The site on DNA-directed RNA polymerase subunit H from a Micrarchaeota archaeon poses a problem of mixed chemistry. Aliphatic side chains and tyrosine rings lie among charged groups, across helices, strands and loops, and a binder has to cover nonpolar surface without leaving buried polar groups unpaired. The binder here is a nanobody of 120 residues. All structures and binding effects described are inferred by computation, and none is measured.

Target sequence: MKKKTKIDVLEHHLVPKMRILGEKDKEKLLKKYGISEKDLPLMLADDPASKALGANPGDVVEIKREDPTGPNPYYRLVVAK

Starting nanobody: EVQLVESGGGLVQPGGSLRLSCTTSTSSLIRYAMGWYRQAPGKQRELVASIVGLDNTNYADSMKGRFTISRDNARNTVFLEMNNLTTEDTAVYYCNAKPQDTYAEGISYWGQGTQVTVSS

Folding the sequences together gives this model.
């Protein structure tokens, strides 16, 4: 297993952290980028991640790594289908 | 289906600059991970720069500091600003779009490419 120990640690740091944005944070996000929620990439309500979060259609999910030097967060709109 | 049309290529002298444009048919550009790739004769296509999520940019090491990717969501257009060009930058440059929806894994759309030639 090449780089096994080092790879395992990096993989833990690379696991994304997901949360549902509150309404005020969602509004700030959309205004900041001049977009509507329908412009966001999609995530199905039936997706295992959506179920684990308890996310419903219309929620915006924030995805980011725990590493503070990593890339900026990603955002997805949860939809029924 | 997303159609991509590159423009802005041409002949430029070493040390010169060019701005490439990629106009897309989507009305929701932010739903796509956008990238610029290039392919020189006899070489494999390689990533030059990408913009993922809302504003996460990445660059191949050899382009870092010389090239800048940007996106105009209102015009559904992606740009590549190229500075301090050398003959090694001569290639066909391609725009690429990948949906960021969780269920669209593996889908990729390509433009026709635009030729950049760096020569005195």
């Amino acid at each position: 297993m090449k780089k096994k120990t080092k790879i395992d640690v990096l993989e833990h740091h690379l696991v994304p952290k997901m949360r549902i944005l509150g309404e005020k944070d969602k509004e700030k996000l959309l205004k900041k980028y001049g977009i509507s929620e329908k412009d966001l990439p999609l995530m199905l309500a039936d997706d295992p991640a959506s179920k684990a979060l308890g996310a419903n259609p219309g929620d915006v999910v924030e995805i980011k790594r725990e590493d503070p030097t990593g890339p900026n967060p990603y955002y997805r709109l949860v939809v029924a289908k | 289906e997303v159609q991509l049309v590159e423009s802005g290529g041409g002949l430029v002298q070493p040390g010169g600059s060019l701005r490439l444009s990629c106009t897309t048919s989507t009305s929701s550009l932010i739903r796509y991970a956008m990238g610029w790739y290039r392919q020189a004769p006899g070489k494999q296509r390689e990533l030059v720069a990408s913009i993922v999520g809302l504003d996460n940019t990445n660059y191949a090491d050899s382009m870092k500091g010389r090239f800048t990717i940007s996106r105009d969501n209102a015009r559904n257009t992606v740009f590549l600003e190229m500075n301090n060009l050398t003959t090694e930058d001569t290639a066909v440059y391609y725009c690429n779009a990948k949906p960021q929806d969780t269920y669209a894994e593996g889908i990729s759309y390509w433009g026709q490419g635009t030729q950049v030639t760096v020569s005195s």

Numbering runs sequentially along each chain and follows no antibody scheme. The starting nanobody is the first working design, and it has no reliable placement on the target.

Round 1 changes the binder's threonine 102 to valine, at a CDR3 position with no assignable contacts. What follows is a predicted impairment of binding. The placement stays uncertain. Valine keeps threonine's shape but lacks its hydroxyl, so polarity may matter here.

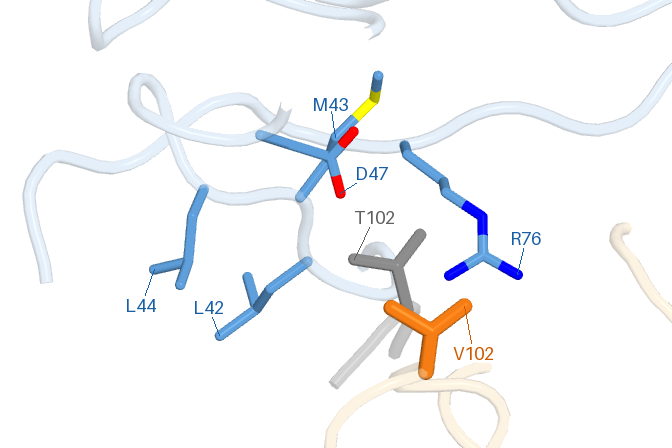
Threonine 102 to valine, with the old side chain gray, the new one orange, and target Leu42, Met43, Leu44, Asp47 and Arg76 blue. In every panel, a dashed line is a polar contact in that particular model; the text goes by what most predictions agree on, which may be fewer bonds.

Round 2 takes valine 52 to proline in CDR2, where the valine's partners are likewise unknown. Set against the target, the variant shows essentially no change in computed affinity. The proline does settle against target Tyr74, but this brings no net benefit, and valine stays.

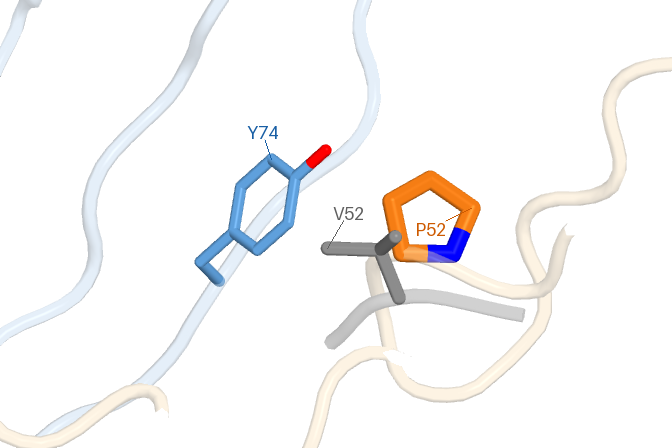
Valine 52 to proline, beside target Tyr74.

In round 3 the mutation is aspartate 101 to serine, at a CDR3 residue with no defined partner. It is predicted to weaken binding. The complex remains unresolved, so contacts cannot say whether the lost charge or the shorter reach is responsible.

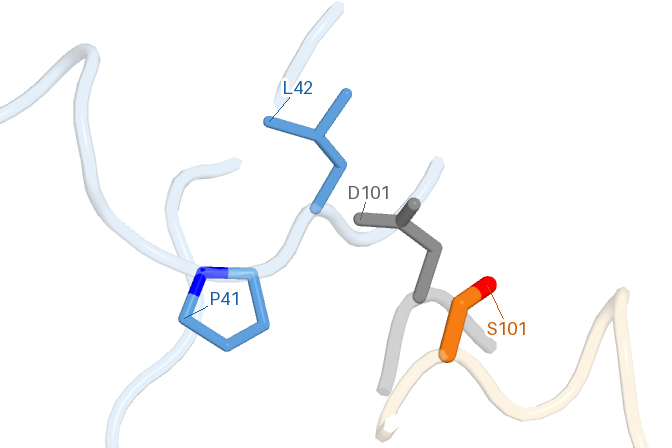
Aspartate 101 to serine, near target Pro41 and Leu42.

Round 4 alters CDR2 by leucine 54 to aspartate, with the leucine's surroundings still undefined. The modelled consequence is poorer binding. No dependable pose emerges, though a charge would be costly if this position has to meet nonpolar surface.

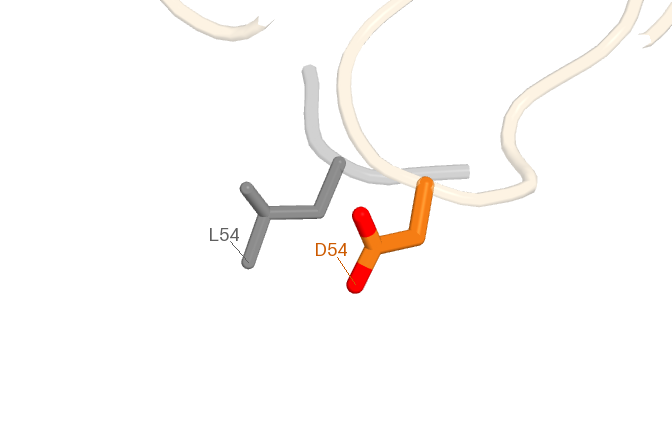
Leucine 54 to aspartate, with the old binder laid onto the new pose and no target residue near enough to draw.

Round 5 returns to the unplaced CDR3 with aspartate 101 to glutamate. This variant registers a loss in predicted affinity, again without a trustworthy pose. Glutamate keeps the charge and adds a methylene. Taken with the serine result, this suggests that aspartate's particular combination of length and polarity suits the position.

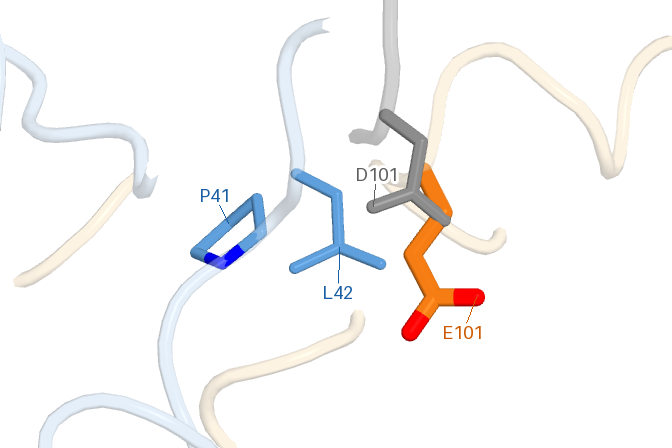
Aspartate 101 to glutamate, near target Pro41 and Leu42.

Round 6 moves to CDR1 with arginine 31 to serine, replacing a residue that has no established contacts. The mutation is expected to weaken binding. Serine gives up both a long side chain and a positive charge, and the model is too uncertain to separate the two.

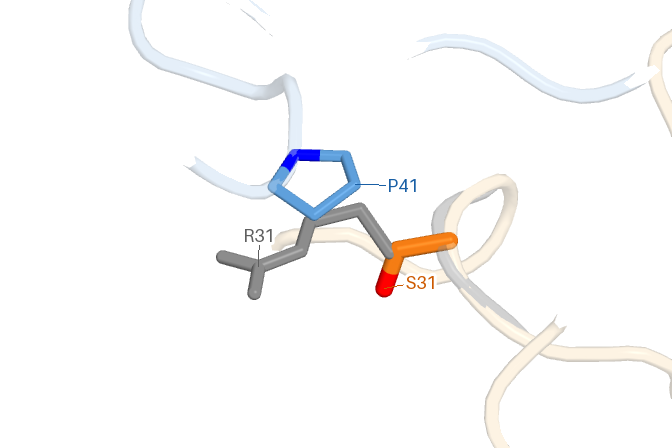
Arginine 31 to serine near target Pro41, with the old binder laid onto the new pose.

In round 7 the binder receives aspartate 55 to isoleucine in CDR2 and glutamine 100 to proline in CDR3. Neither original residue has a known partner. The predicted effect on binding is impairment. The complex is still poorly defined, and the loss cannot be assigned to either mutation.

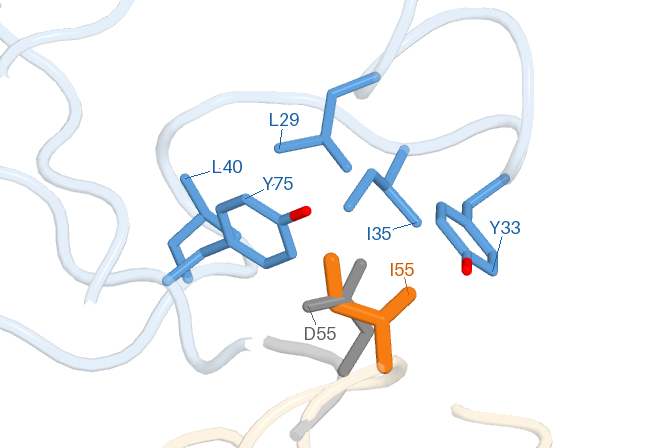
Aspartate 55 to isoleucine, with the old binder laid onto the new pose, among target Leu29, Tyr33, Ile35, Leu40 and Tyr75.

Round 8 mutates the same unplaced CDR2 residue alone, aspartate 55 to glutamine. Computed affinity is about level. No firm contacts appear, but the tolerance of a neutral amide suggests that the charge is dispensable. The working design is still the starting sequence.

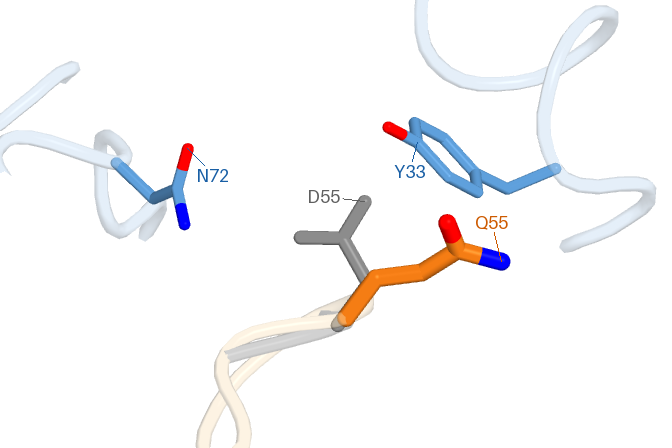
Aspartate 55 to glutamine, near target Tyr33 and Asn72.

Round 9 pairs glycine 53 to asparagine in CDR2 with tyrosine 103 to phenylalanine in CDR3, both at positions without assigned contacts. Together they strengthen predicted binding, and both enter the working design.

The nanobody now takes a definite position. Its Asn53 lies against target Tyr74 and hydrogen bonds to the backbone of target Tyr75, while its Phe103 rests on target Leu42 and Leu44. Asparagine supplies a side-chain amide that glycine cannot, and a ring without a hydroxyl is plausibly easier to bury against leucines. Either mutation, or both, could account for the gain.

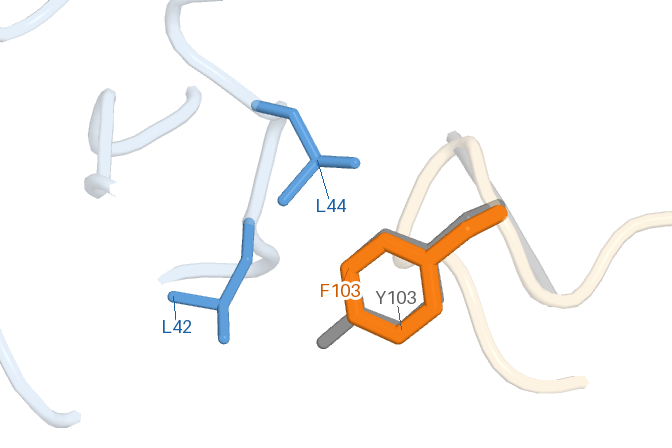
Tyrosine 103 to phenylalanine, beside target Leu42 and Leu44.

Round 10 changes isoleucine 30 to methionine in CDR1, where the isoleucine touches target Ile35. What follows in the model is weaker binding. Methionine reaches target Tyr33 as well as Ile35, but the binder's Ser28 loses its hydrogen bond to the backbone of target Asp39. The longer, more flexible chain may shift the loop at a cost that the added contact does not repay.

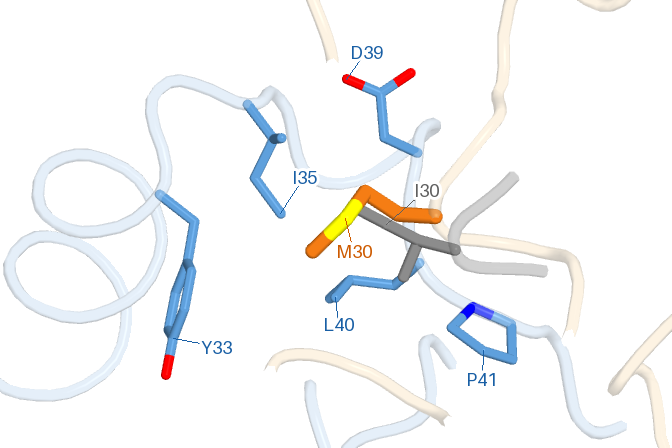
Isoleucine 30 to methionine, among target Tyr33, Ile35, Asp39, Leu40 and Pro41.

Round 11 combines aspartate 101 to tyrosine and threonine 102 to tyrosine in CDR3. In the working design, Asp101 leans on target Leu42 and hydrogen bonds to its backbone. The binder's Thr102 pairs backbone to backbone with that same leucine and contacts target Met43 and Arg76. The variant shows a large loss in predicted affinity and can no longer be placed reliably. Two bulky rings probably do not fit where the chains approach so closely, although their separate effects are unknown.

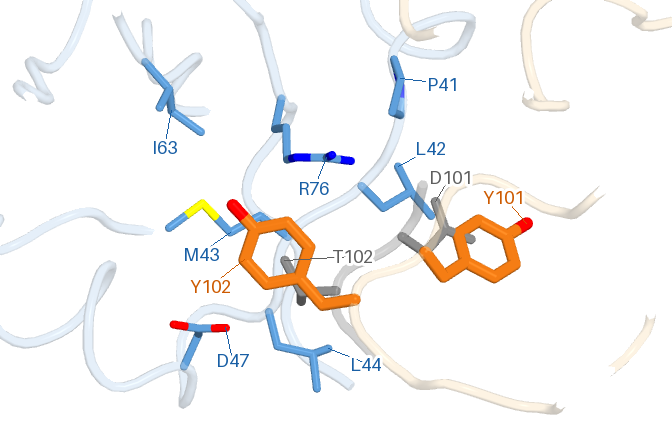
Aspartate 101 to tyrosine and threonine 102 to tyrosine, with target residues including Pro41, Leu42, Met43, Leu44 and Arg76.

Round 12 tries aspartate 55 to serine in CDR2. The aspartate sits against target Tyr33 and hydrogen bonds to it, while its backbone bonds to target Asn72. The mutation leaves predicted binding about unchanged and is not kept. Serine only grazes Tyr33, and the hydrogen bonds are gone. As with glutamine, little seems to depend on the carboxylate, perhaps because its interactions barely repay the cost of removing it from water.

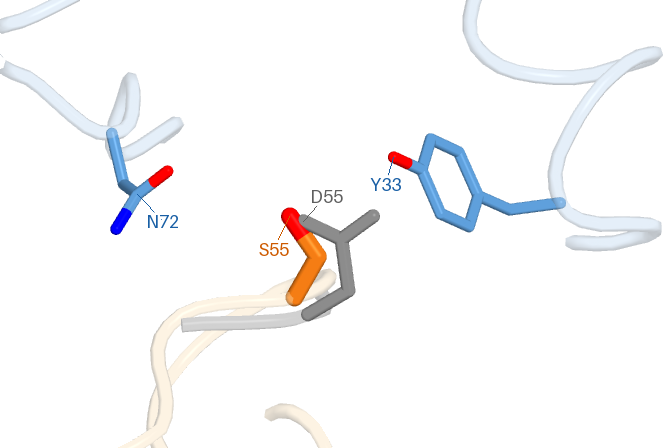
Aspartate 55 to serine, near target Tyr33 and Asn72.

In round 13 the binder is changed by proline 99 to leucine, at a CDR3 residue that makes no lasting contact with the target. Predicted binding is enhanced, and the leucine is carried forward. It makes no persistent contact either. Over in CDR1, Ser28 now hydrogen bonds to the side chain of target Asp39 instead of its backbone. Releasing proline's backbone constraint may let the loops settle differently, but the local contacts do not explain the gain.

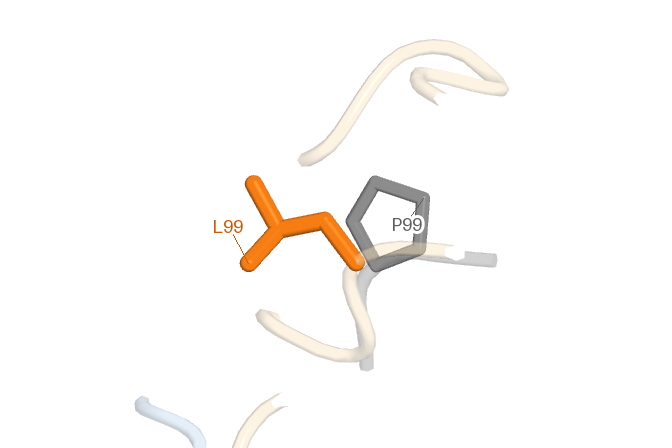
Proline 99 to leucine, with no target residue near enough to draw.

Round 14 takes isoleucine 30 to valine. In the current working design, this CDR1 isoleucine nestles against target Ile35, Asp39 and Leu40. The variant shows a gain in computed affinity and becomes the working design.

Valine keeps the same partners with one carbon fewer. The binder's Ser28 now also presses against target Asp39, while its Arg31 gives up packing there. Framework Asn73 of the binder gains a hydrogen bond to the backbone of target Tyr33 and a contact with target Ile35. A compact side chain seems to let the surrounding surface seat more closely, which also fits the loss with methionine.

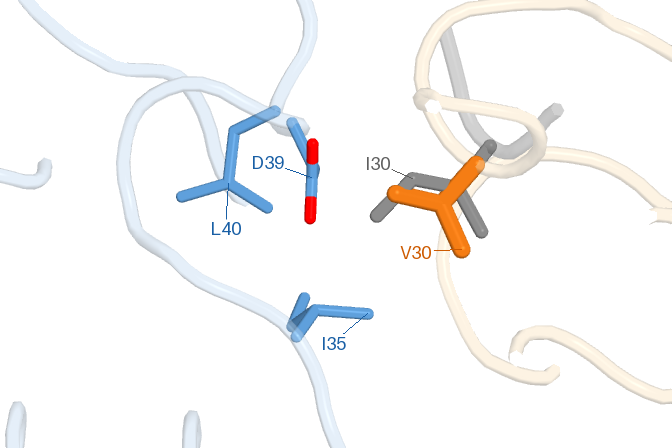
Isoleucine 30 to valine, beside target Ile35, Asp39 and Leu40.

Round 15 tests phenylalanine 103 to isoleucine in CDR3, where the ring spans target Leu42 and Leu44. The mutation weakens modelled binding. Isoleucine retains only Leu44, so hydrophobicity alone appears insufficient, and the breadth of the ring is probably what covers both leucines.

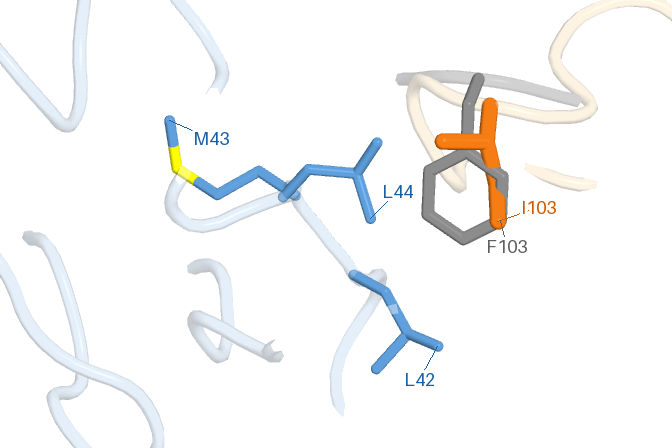
Phenylalanine 103 to isoleucine, beside target Leu42, Met43 and Leu44.

Round 16 changes arginine 31 to histidine in CDR1. The arginine lies along target Leu40, Pro41 and Leu42, and its backbone hydrogen bonds to that of target Asp39. What follows is a severe impairment of predicted binding, with no credible pose remaining. Arginine seems to serve as a long, flexible packing surface, which neither a short ring nor the earlier serine can reproduce. Its charge may also contribute, although no salt bridge appears.

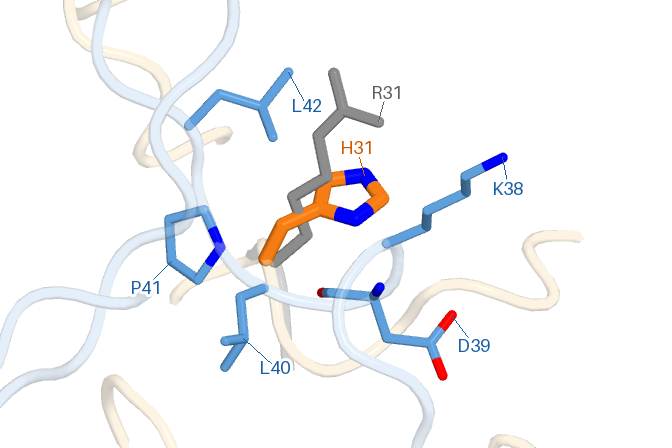
Arginine 31 to histidine, with the variant laid onto the earlier design's pose, near target Lys38, Asp39, Leu40, Pro41 and Leu42.

Round 17 combines serine 28 to glycine and valine 30 to alanine in CDR1. The serine touches and hydrogen bonds to target Asp39, and the valine contacts target Ile35, Asp39 and Leu40. Against the target, this variant loses predicted affinity. Glycine merely brushes Asp39, and alanine makes only glancing contact with target Asp39 and Pro41. The missing hydroxyl, the reduced nonpolar packing or a looser loop could each be responsible, and the paired mutations do not distinguish them.

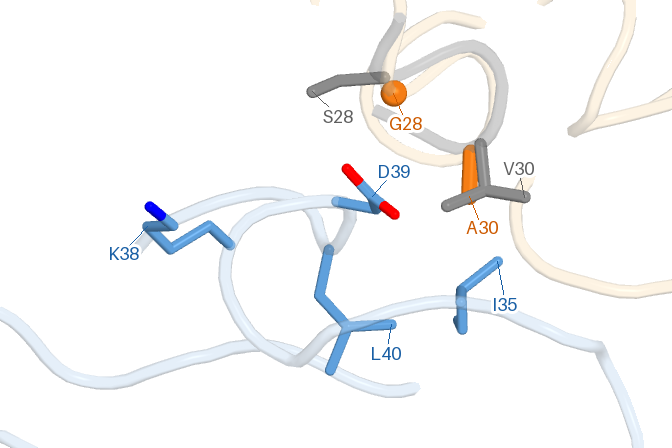
Serine 28 to glycine and valine 30 to alanine, near target Ile35, Lys38, Asp39 and Leu40.

The best design overall is the working design from round 14. It carries isoleucine 30 to valine, glycine 53 to asparagine, proline 99 to leucine and tyrosine 103 to phenylalanine. Its predicted binding is far better than that of the start, and its interface is modelled with confidence.

Final nanobody: EVQLVESGGGLVQPGGSLRLSCTTSTSSLVRYAMGWYRQAPGKQRELVASIVNLDNTNYADSMKGRFTISRDNARNTVFLEMNNLTTEDTAVYYCNAKLQDTFAEGISYWGQGTQVTVSS

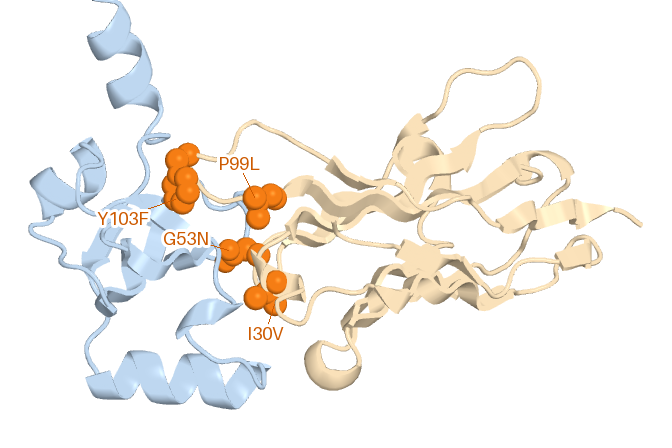
The whole final complex, with the target pale blue, the binder pale orange and the side chains that differ from the start as orange spheres.

The predictions favor a binder that follows the target's stretch from Asp39 to Leu44 with backbone hydrogen bonds and closely fitted side chains. In CDR1, this means a small hydrogen-bonding residue such as serine at 28, facing target Asp39, and a compact branched one at 30, where valine does better than isoleucine and methionine does worse. Position 31 is best served by arginine, lying along target Leu40 to Leu42.

In CDR3, the models prefer the short polar pair Asp101 and Thr102, which bond to the backbone of target Leu42, followed by an aromatic ring at 103 across target Leu42 and Leu44. The binder's Gln100 adds contacts with target Pro41 and Arg76. Leucine is favored over proline at 99, apparently for an indirect reason.

CDR2 covers the target's tyrosines. Its Val52, Asn53 and Asn56 gather at target Tyr74, with the asparagines bonding to nearby target backbone, and its Leu54 supplies a nonpolar side chain for target Leu29, Tyr33 and Tyr75. Framework Asn73 extends the interface to target Tyr33 and Ile35, although neither it nor Asn56 is tested by mutation. Binder position 55 tolerates serine or glutamine.

The predictions argue against a negative charge at binder position 54, a shorter residue at 31, serine or glutamate at 101, valine at 102 and isoleucine at 103. They also disfavor trimming 28 and 30 together. The largest predicted losses come from histidine at 31 and from paired tyrosines at 101 and 102, both in places where the binder's backbone meets the target's directly.